The target is the Protein Tlp homolog from Oceanirhabdus.

Target sequence: MKSTKDHRTNNVDTIEYKVEKTLENFHETEEMIKKTNDEEMKSALEAKNDRRIETLNNVKKEIIEEAMAQQNEYK

Starting antibody Fv, with its heavy (H:) and light (L:) chains each numbered sequentially: VH: EVQLQQSGAELVKPGASVKLSCKASGYTFLRYYMHWVKQRPGRGLEWIGRILPLIGTTKYNEKFKSKATLTVDKPSSTAYMQLSSLTSEDSAVYYCARNGGSAKEAFAYWGQGTTLTVSS VL: QAVVTQESALTTSPGETVTLTCRSSTGAVTEANYANWVQEKPDHLFTGLIGGTSIRLPGVPARFSGSLIGNKAALTITGAQTEDEAIYFCALQYRSVWVFGGGTKLTVL

A model of the two together, with the target as the first chain:
Amino acid sequence: MKSTKDHRTNNVDTIEYKVEKTLENFHETEEMIKKTNDEEMKSALEAKNDRRIETLNNVKKEIIEEAMAQQNEYK
Amino acid sequence: EVQLQQSGAELVKPGASVKLSCKASGYTFLRYYMHWVKQRPGRGLEWIGRILPLIGTTKYNEKFKSKATLTVDKPSSTAYMQLSSLTSEDSAVYYCARNGGSAKEAFAYWGQGTTLTVSS
Amino acid sequence: QAVVTQESALTTSPGETVTLTCRSSTGAVTEANYANWVQEKPDHLFTGLIGGTSIRLPGVPARFSGSLIGNKAALTITGAQTEDEAIYFCALQYRSVWVFGGGTKLTVL
């Protein structure tokens, strides 16, 4: 895998990209929800966004765990 | 309608700290990045950093890492920037700005700015 | 740190097409720099125009467009109007950090 000039080359950059992409997909789905009158379609789209919120919450945990691990090792 | 209402002008002494606020309305505060930008007269704009309110993650311009601290208060939909150890170099107008539909559209909506004057 | 450079001032006339440019000290500006353009009008009135190089933000008139021209990001105003007289800033992203240009004062006479 070639990543030497990509700003997504370390754990922090990769986490940041994941958050940015998840939010982009979340907002696109929100726009789709606004446009649909089909209740089953709306429910399915909302379920996708519920999973995206869970993904974002898991990233928060990853960031906290990474910070704690680095603090402990650095000392 | 997206609105970002910033706190009023501040006059402070060197060495003090100040906490500037940016109250958001008209959108879901938690799921958009909030950026902070410094403008000195005749010197253009400097990006300070940004925060994602939902998870509290921040990114800072290295120049401002020891100067600025970004936080949010989720219940009030308010973003904050604390500036520490103030000097005359910190005298500026400070803005909050929200991204558009993606992180690529970083500076879509702006607050009206808060003027900070650091004077002895 | 990267330096982002813009023309200091440009003058145009109503109805003319004008292009503002945004240069990076690190090399060619690409889509990965997510060029943003913002407009400042008197009394600190900032409005986002373009993000992600070419994405027109909501409510921005169609006469504003963003692109890459040569090694630079560009803001083109097709059919400039007197109310377009303003200061225009670009911003480029490097490794999740944003750097603003010095701004271009556009005069419409």
């Amino acid at each position: 895998m070639k990543s030497t000039k990509d700003h997504r080359t370390n754990n922090v950059d990769t986490i940041e990209y994941k958050v940015e992409k998840t939010l982009e997909n979340f907002h696109e789905t929100e726009e789709m929800i606004k446009k649909t009158n089909d209740e089953e379609m709306k429910s399915a789209l909302e379920a996708k966004n519920d999973r995206r919120i869970e993904t974002l919450n898991n990233v928060k945990k990853e960031i906290i765990e990474e910070a704690m691990a680095q603090q402990n090792e650095y000392k | 309608e997206v609105q970002l209402q910033q706190s009023g002008a501040e006059l402070v002494k060197p060495g003090a700290s100040v906490k500037l606020s940016c109250k958001a309305s008209g959108y879901t505060f938690l799921r958009y990045y909030m950026h902070w930008v410094k403008q000195r007269p005749g010197r253009g704009l400097e990006w300070i950093g940004r925060i994602l309110p939902l998870i509290g993650t921040t990114k800072y311009n290295e120049k401002f890492k020891s100067k600025a601290t970004l936080t949010v208060d989720k219940p009030s939909s308010t973003a904050y920037m604390q500036l520490s150890s103030l000097t005359s170099e910190d005298s500026a107008v400070y803005y909050c700005a929200r991204n558009g539909g993606s992180a690529k559209e970083a500076f879509a909506y702006w607050g009206q700015g808060t003027t900070l004057t650091v004077s002895s | 740190q990267a330096v982002v450079t813009q023309e200091s001032a440009l003058t145009t006339s109503p109805g003319e097409t004008v292009t503002l440019t945004c240069r990076s000290s690190t090399g060619a500006v690409t889509e990965a720099n997510y060029a943003n353009w913002v407009q400042e009008k008197p009394d600190h009135l900032f409005t986002g125009l373009i993000g992600g190089t070419s994405i027109r933000l909501p409510g921005v008139p169609a006469r504003f467009s963003g692109s890459l021209i040569g090694n630079k990001a560009a803001l083109t105003i097709t059919g400039a109007q007197t109310e377009d007289e303003a200061i225009y800033f670009c911003a480029l992203q490097y490794r999740s950090v944003w750097v603003f240009g010095g701004g271009t004062k556009l005069t419409v006479l």

All structures and binding effects described here are computational predictions, and none has been measured.

The first step computes H:Y33→T against the starting design, and the predicted effect on binding is negative. In the starting complex, this CDR-H1 tyrosine lies against target residues E20 and L23. The threonine variant cannot be placed on the target with confidence, so its contacts are unknown. A short, branched side chain probably cannot cover the surface that the ring does, and the tyrosine stays.

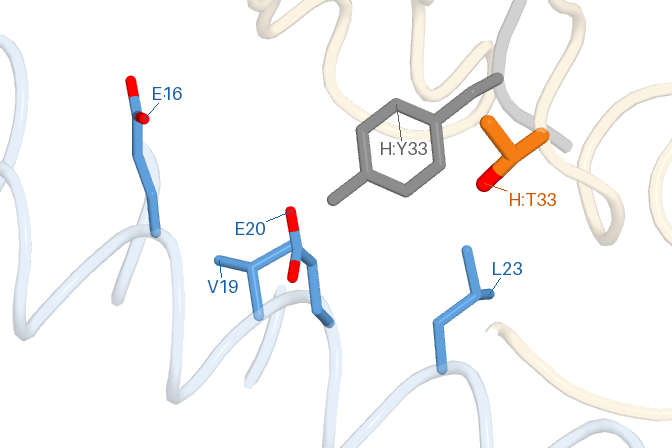
H:Y33→T near target E16, V19, E20 and L23, with the old side chain in gray, the new one in orange and target residues in blue. In every panel, a dashed line is a polar contact in that particular model; the text counts only contacts that most of the models share.

Versus the starting design, H:Y32→D/H:Y33→G/H:G101→E is predicted to bind worse. H:Y32 normally rests on the target's histidine H27, H:Y33 covers E20 and L23, and H:G101 in CDR-H3 only grazes E24 and H27. The model gives no reliable arrangement for the variant. Removing neighboring aromatic rings and adding negative charge near an acidic surface could both hurt, but their effects cannot be separated here. All three mutations are dropped.

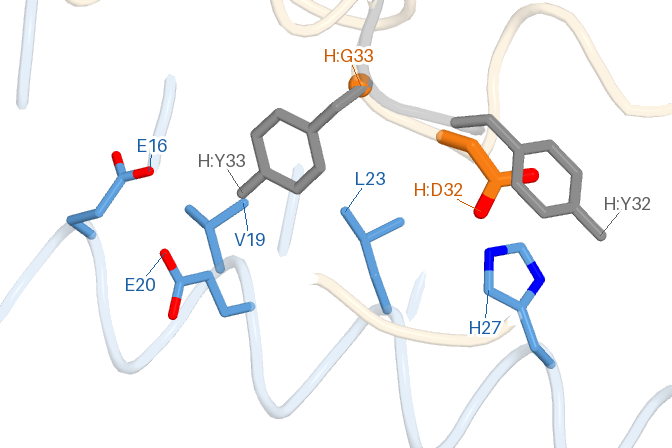
H:Y32→D/H:Y33→G laid onto the earlier design's pose, with target E16, V19, E20, L23 and H27.

With H:R31→S/H:Y32→N/H:L54→W, the antibody is expected to bind the target less strongly. The original H:R31 leans on target F26 and I53 and has a backbone hydrogen bond with H27. H:Y32 also contacts H27, while H:L54 in CDR-H2 meets target L56. The variant's binding mode is uncertain. Smaller residues in CDR-H1 may give up useful packing, or tryptophan may crowd the leucine contact. No single mutation can be blamed, and none is kept.

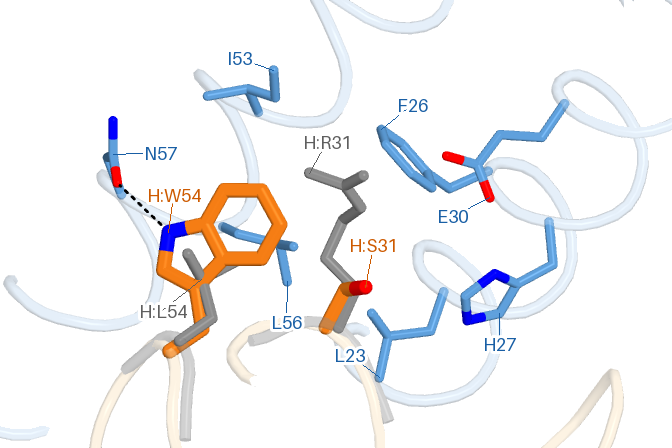
H:R31→S/H:L54→W beside target L23, F26, H27, E30, I53, L56 and N57.

The binder carrying H:Y33→Q underperforms the starting design in predicted binding. Glutamine is longer than threonine and can form hydrogen bonds, yet it too yields no dependable model of the complex. The likely reason is that the contact with target L23 and E20 benefits from a broad, largely nonpolar face, which neither replacement offers. H:Y33 is retained.

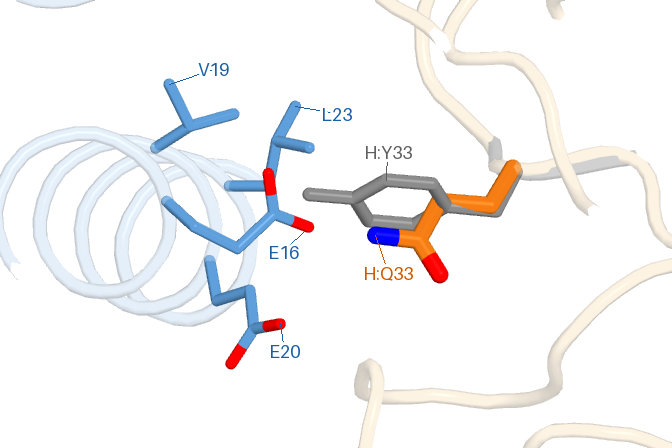
H:Y33→Q laid onto the earlier design's pose, with target E16, V19, E20 and L23.

Computed against the starting design, H:I55→E is negative for binding. This CDR-H2 isoleucine sits against target V19 and K60. Glutamate might in principle pair with the lysine, but the prediction settles on no trustworthy pose that would show such a pair. The position appears to need a hydrophobic side chain, which suits both valine and the hydrocarbon stem of lysine. The mutation is set aside.

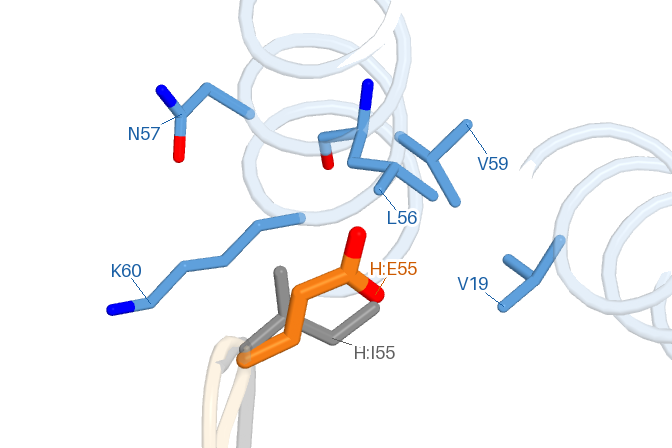
H:I55→E laid onto the earlier design's pose, with target V19, L56, N57, V59 and K60.

Versus the starting design, L:S96→Y is predicted to bind far better. The serine in CDR-L3 makes only marginal contact with target E16 and E20. Tyrosine extends across D13, E16 and E20 and forms a hydrogen bond to the backbone of D13. The gain plausibly comes from filling underused space along the helix with a ring whose polar tip is compatible with acidic surroundings. This variant becomes the best design so far.

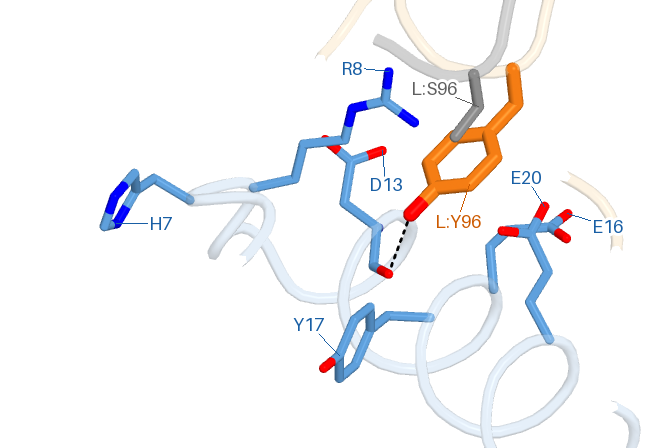
L:S96→Y among target H7, R8, D13, E16, Y17 and E20.

If that design is given H:L52→Y, it is expected to bind much less strongly. The CDR-H2 leucine nestles against target L23, and with tyrosine in its place the complex is no longer modelled with confidence. A rigid ring with a hydroxyl may simply be too large or too polar for this leucine-to-leucine contact. Unlike the serine in the previous step, H:L52 already has a packing partner, and it stays.

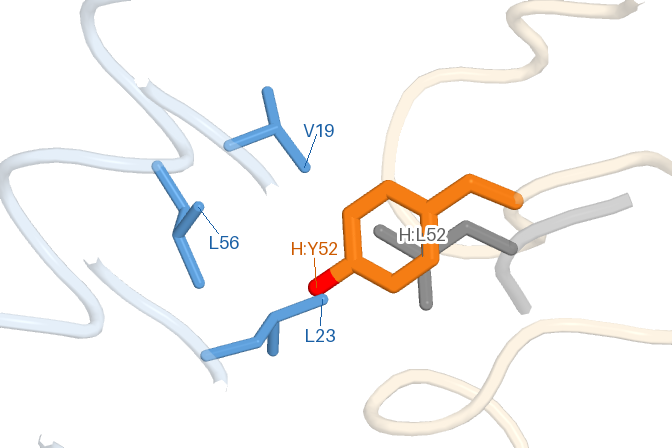
H:L52→Y facing target V19, L23 and L56.

The binder carrying L:Q93→R outperforms the best design so far in predicted binding. The CDR-L3 glutamine hardly reaches target E20, whereas the longer, positively charged arginine forms a salt bridge with it. Turning a marginal contact into a charge pair is the likely source of the improvement. L:R93 is carried forward alongside L:Y96.

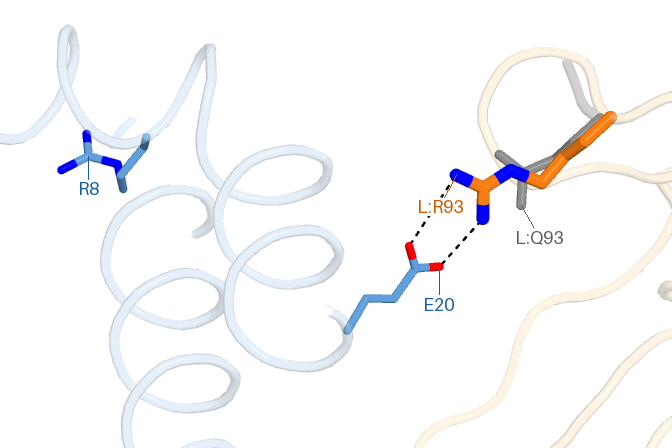
L:Q93→R with target R8 and E20.

Computed against this updated design, H:K59→R is flat for binding. The CDR-H2 lysine only brushes target E16, and arginine makes a salt bridge to it. The new contact brings no clear benefit, perhaps because lysine already supplies the same charge in this region. A salt bridge in a model is therefore not enough by itself to signal an improvement, and H:K59 remains.

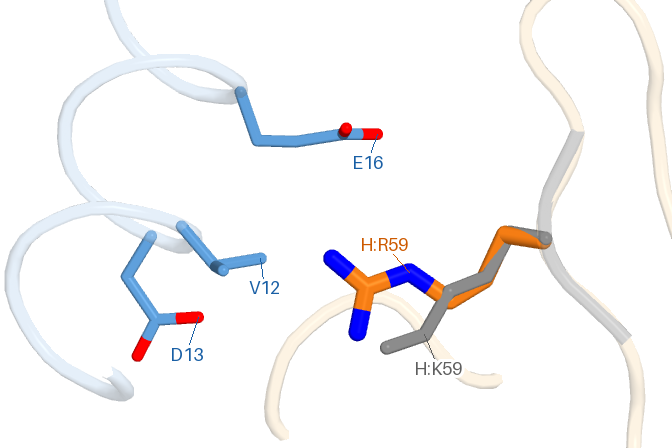
H:K59→R near target V12, D13 and E16.

Versus the best design so far, L:R95→I is predicted to bind about equally well. The CDR-L3 arginine forms a salt bridge with target D13, while isoleucine scarcely contacts that residue. The pair seems to contribute little overall, as can happen when charged groups interact about as well with water as with each other. With nothing gained, the design keeps L:R95.

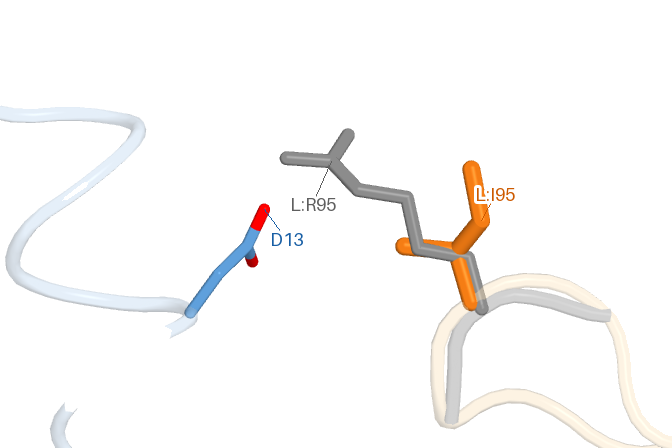
L:R95→I beside target D13.

With H:Y33→K, the antibody is expected to bind less strongly than the best design so far. Lysine forms a salt bridge with target E20 but gives up the tyrosine's packing against E20 and L23. Since L:R93 already pairs with E20, another positive charge may add little. Together with the threonine and glutamine results, this suggests that the ring's coverage of L23 matters more than a polar interaction from this position. The tyrosine again stays.

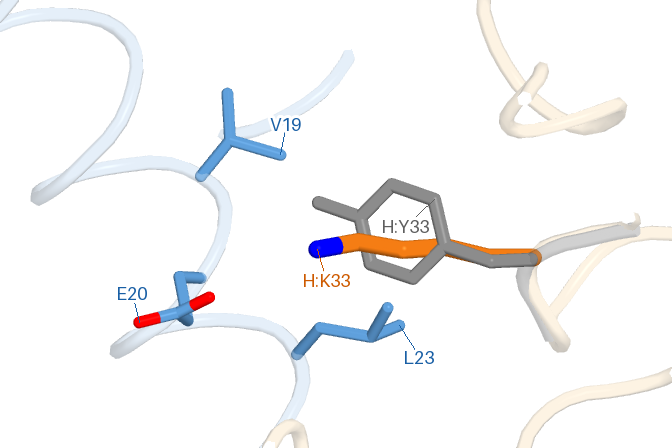
H:Y33→K with target V19, E20 and L23.

The binder carrying H:R31→H/H:I55→L/H:A103→Y outperforms the best design so far in modelled binding. Histidine at H:31 preserves the contact with target F26 and the backbone hydrogen bond with H27, but loses I53. At H:55, isoleucine has by now shifted to lie against L56 and K60; leucine instead contacts V19 and K60 and adds a backbone hydrogen bond with K60. In CDR-H3, H:A103 meets only E20, whereas tyrosine spreads over E20, K21 and E24.

Nearby, H:Y32 gains a hydrogen bond to target H27 and H:S102 gains one to E24, while L:Y96 loses its packing against E20. Wider coverage of the helix and the added hydrogen bonds could each explain the gain, but none of these mutations is tested alone. All three are carried forward together.

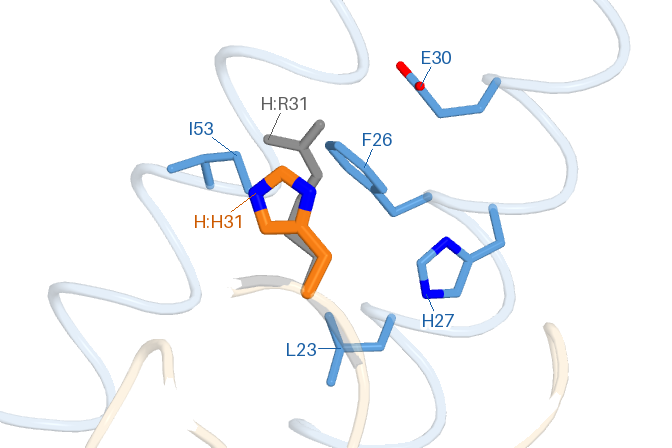
H:R31→H, one of this step's mutations, with target L23, F26, H27, E30 and I53.

Computed against that design, H:K59→R/H:N99→D/L:Y96→S is flat for binding. H:R59 replaces a glancing contact at target E16 with salt bridges to D13 and E16. Neither asparagine nor aspartate at H:99 in CDR-H3 holds a consistent contact with the target. Serine at L:96 forms a hydrogen bond to E16, giving up the tyrosine's packing on D13 and E16 and its bond to the D13 backbone. Elsewhere, H:R50 gains packing and a salt bridge with E20, and H:Y32 loses its hydrogen bond to H27. These changes may offset one another, and the set is not adopted.

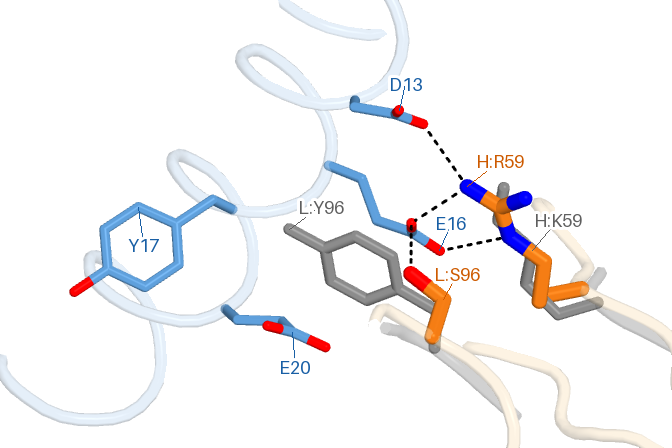
L:Y96→S/H:K59→R near target D13, E16, Y17 and E20.

Versus the best design so far, H:R50→K is predicted to bind about equally well. The CDR-H2 arginine pairs with target E16, and lysine bridges both E16 and E20. H:Y33 also picks up a hydrogen bond to E16, and L:Y96 regains its contact with E20. The extra contacts yield no clear advantage, which suggests that either basic residue serves this acidic patch. H:R50 is kept.

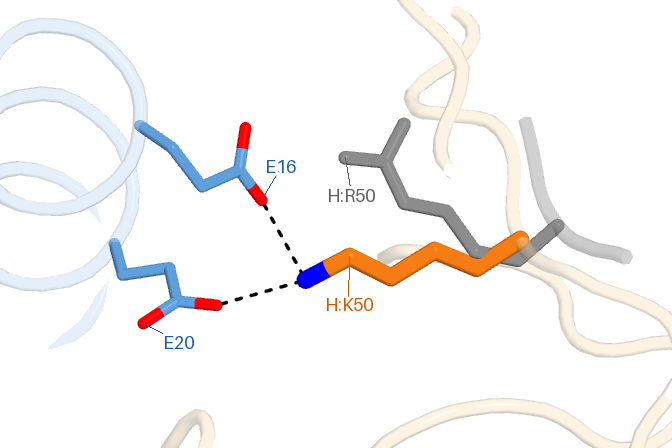
H:R50→K with target E16 and E20.

If the best design so far is given L:Y96→S alone, it is expected to bind about as strongly. The tyrosine's packing on target D13 and E16 and its hydrogen bond to the D13 backbone disappear, leaving serine only just in reach of E16. Meanwhile, H:R50 gains a salt bridge with E20. That pair and the mutations adopted since tyrosine was introduced may compensate, though the contacts do not settle the matter. The large predicted benefit of L:Y96 evidently depends on the surrounding design. The reversion offers no gain, so the tyrosine remains.

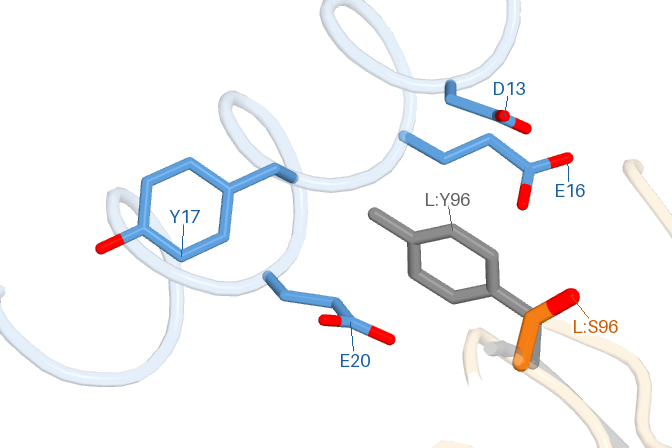
L:Y96→S beside target D13, E16, Y17 and E20.

The best design overall carries H:R31→H/H:I55→L/H:A103→Y/L:Q93→R/L:S96→Y. It is predicted to bind far better than the starting antibody, and its interface is modelled with confidence.

Its sequence is: VH: EVQLQQSGAELVKPGASVKLSCKASGYTFLHYYMHWVKQRPGRGLEWIGRILPLLGTTKYNEKFKSKATLTVDKPSSTAYMQLSSLTSEDSAVYYCARNGGSYKEAFAYWGQGTTLTVSS VL: QAVVTQESALTTSPGETVTLTCRSSTGAVTEANYANWVQEKPDHLFTGLIGGTSIRLPGVPARFSGSLIGNKAALTITGAQTEDEAIYFCALRYRYVWVFGGGTKLTVL

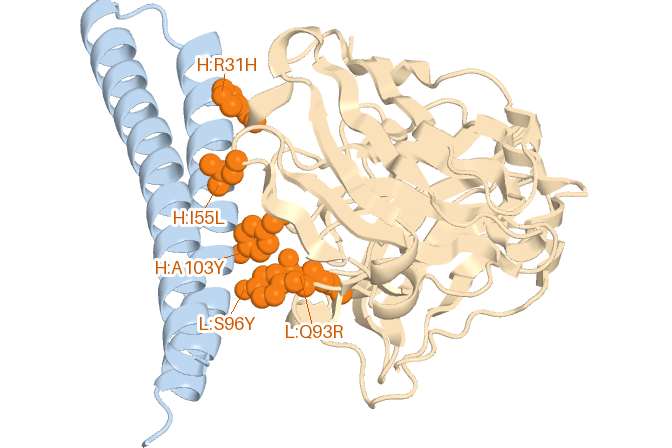
The whole final complex, with the target in pale blue, the binder in pale orange and the side chains that differ from the start as orange spheres.

The predictions favor a binder that covers the target's hydrophobic helical surface with well-sized side chains. Target L23 is best served by tyrosine at H:33 and leucine at H:52, the positions where single replacements most clearly hurt, along with H:55. That position suits an aliphatic residue against V19 and K60, with H:L54 meeting L56 alongside. H:H31 and H:Y32 cover F26 and H27, while H:Y103 and H:S102 engage the stretch from E20 to E24, although their individual contributions are unresolved.

On the acidic patch, the predictions favor arginine at L:93 for target E20 and accept either arginine or lysine at H:50 for E16. Tyrosine at L:96, against D13 and E16, helps greatly in the starting antibody but is dispensable in the final one. Salt bridges from H:59 and L:95 make little predicted difference. The changes to avoid are replacing the H:Y33 ring with a smaller polar or a charged side chain, putting a bulky ring at H:52, and placing an acid at H:55.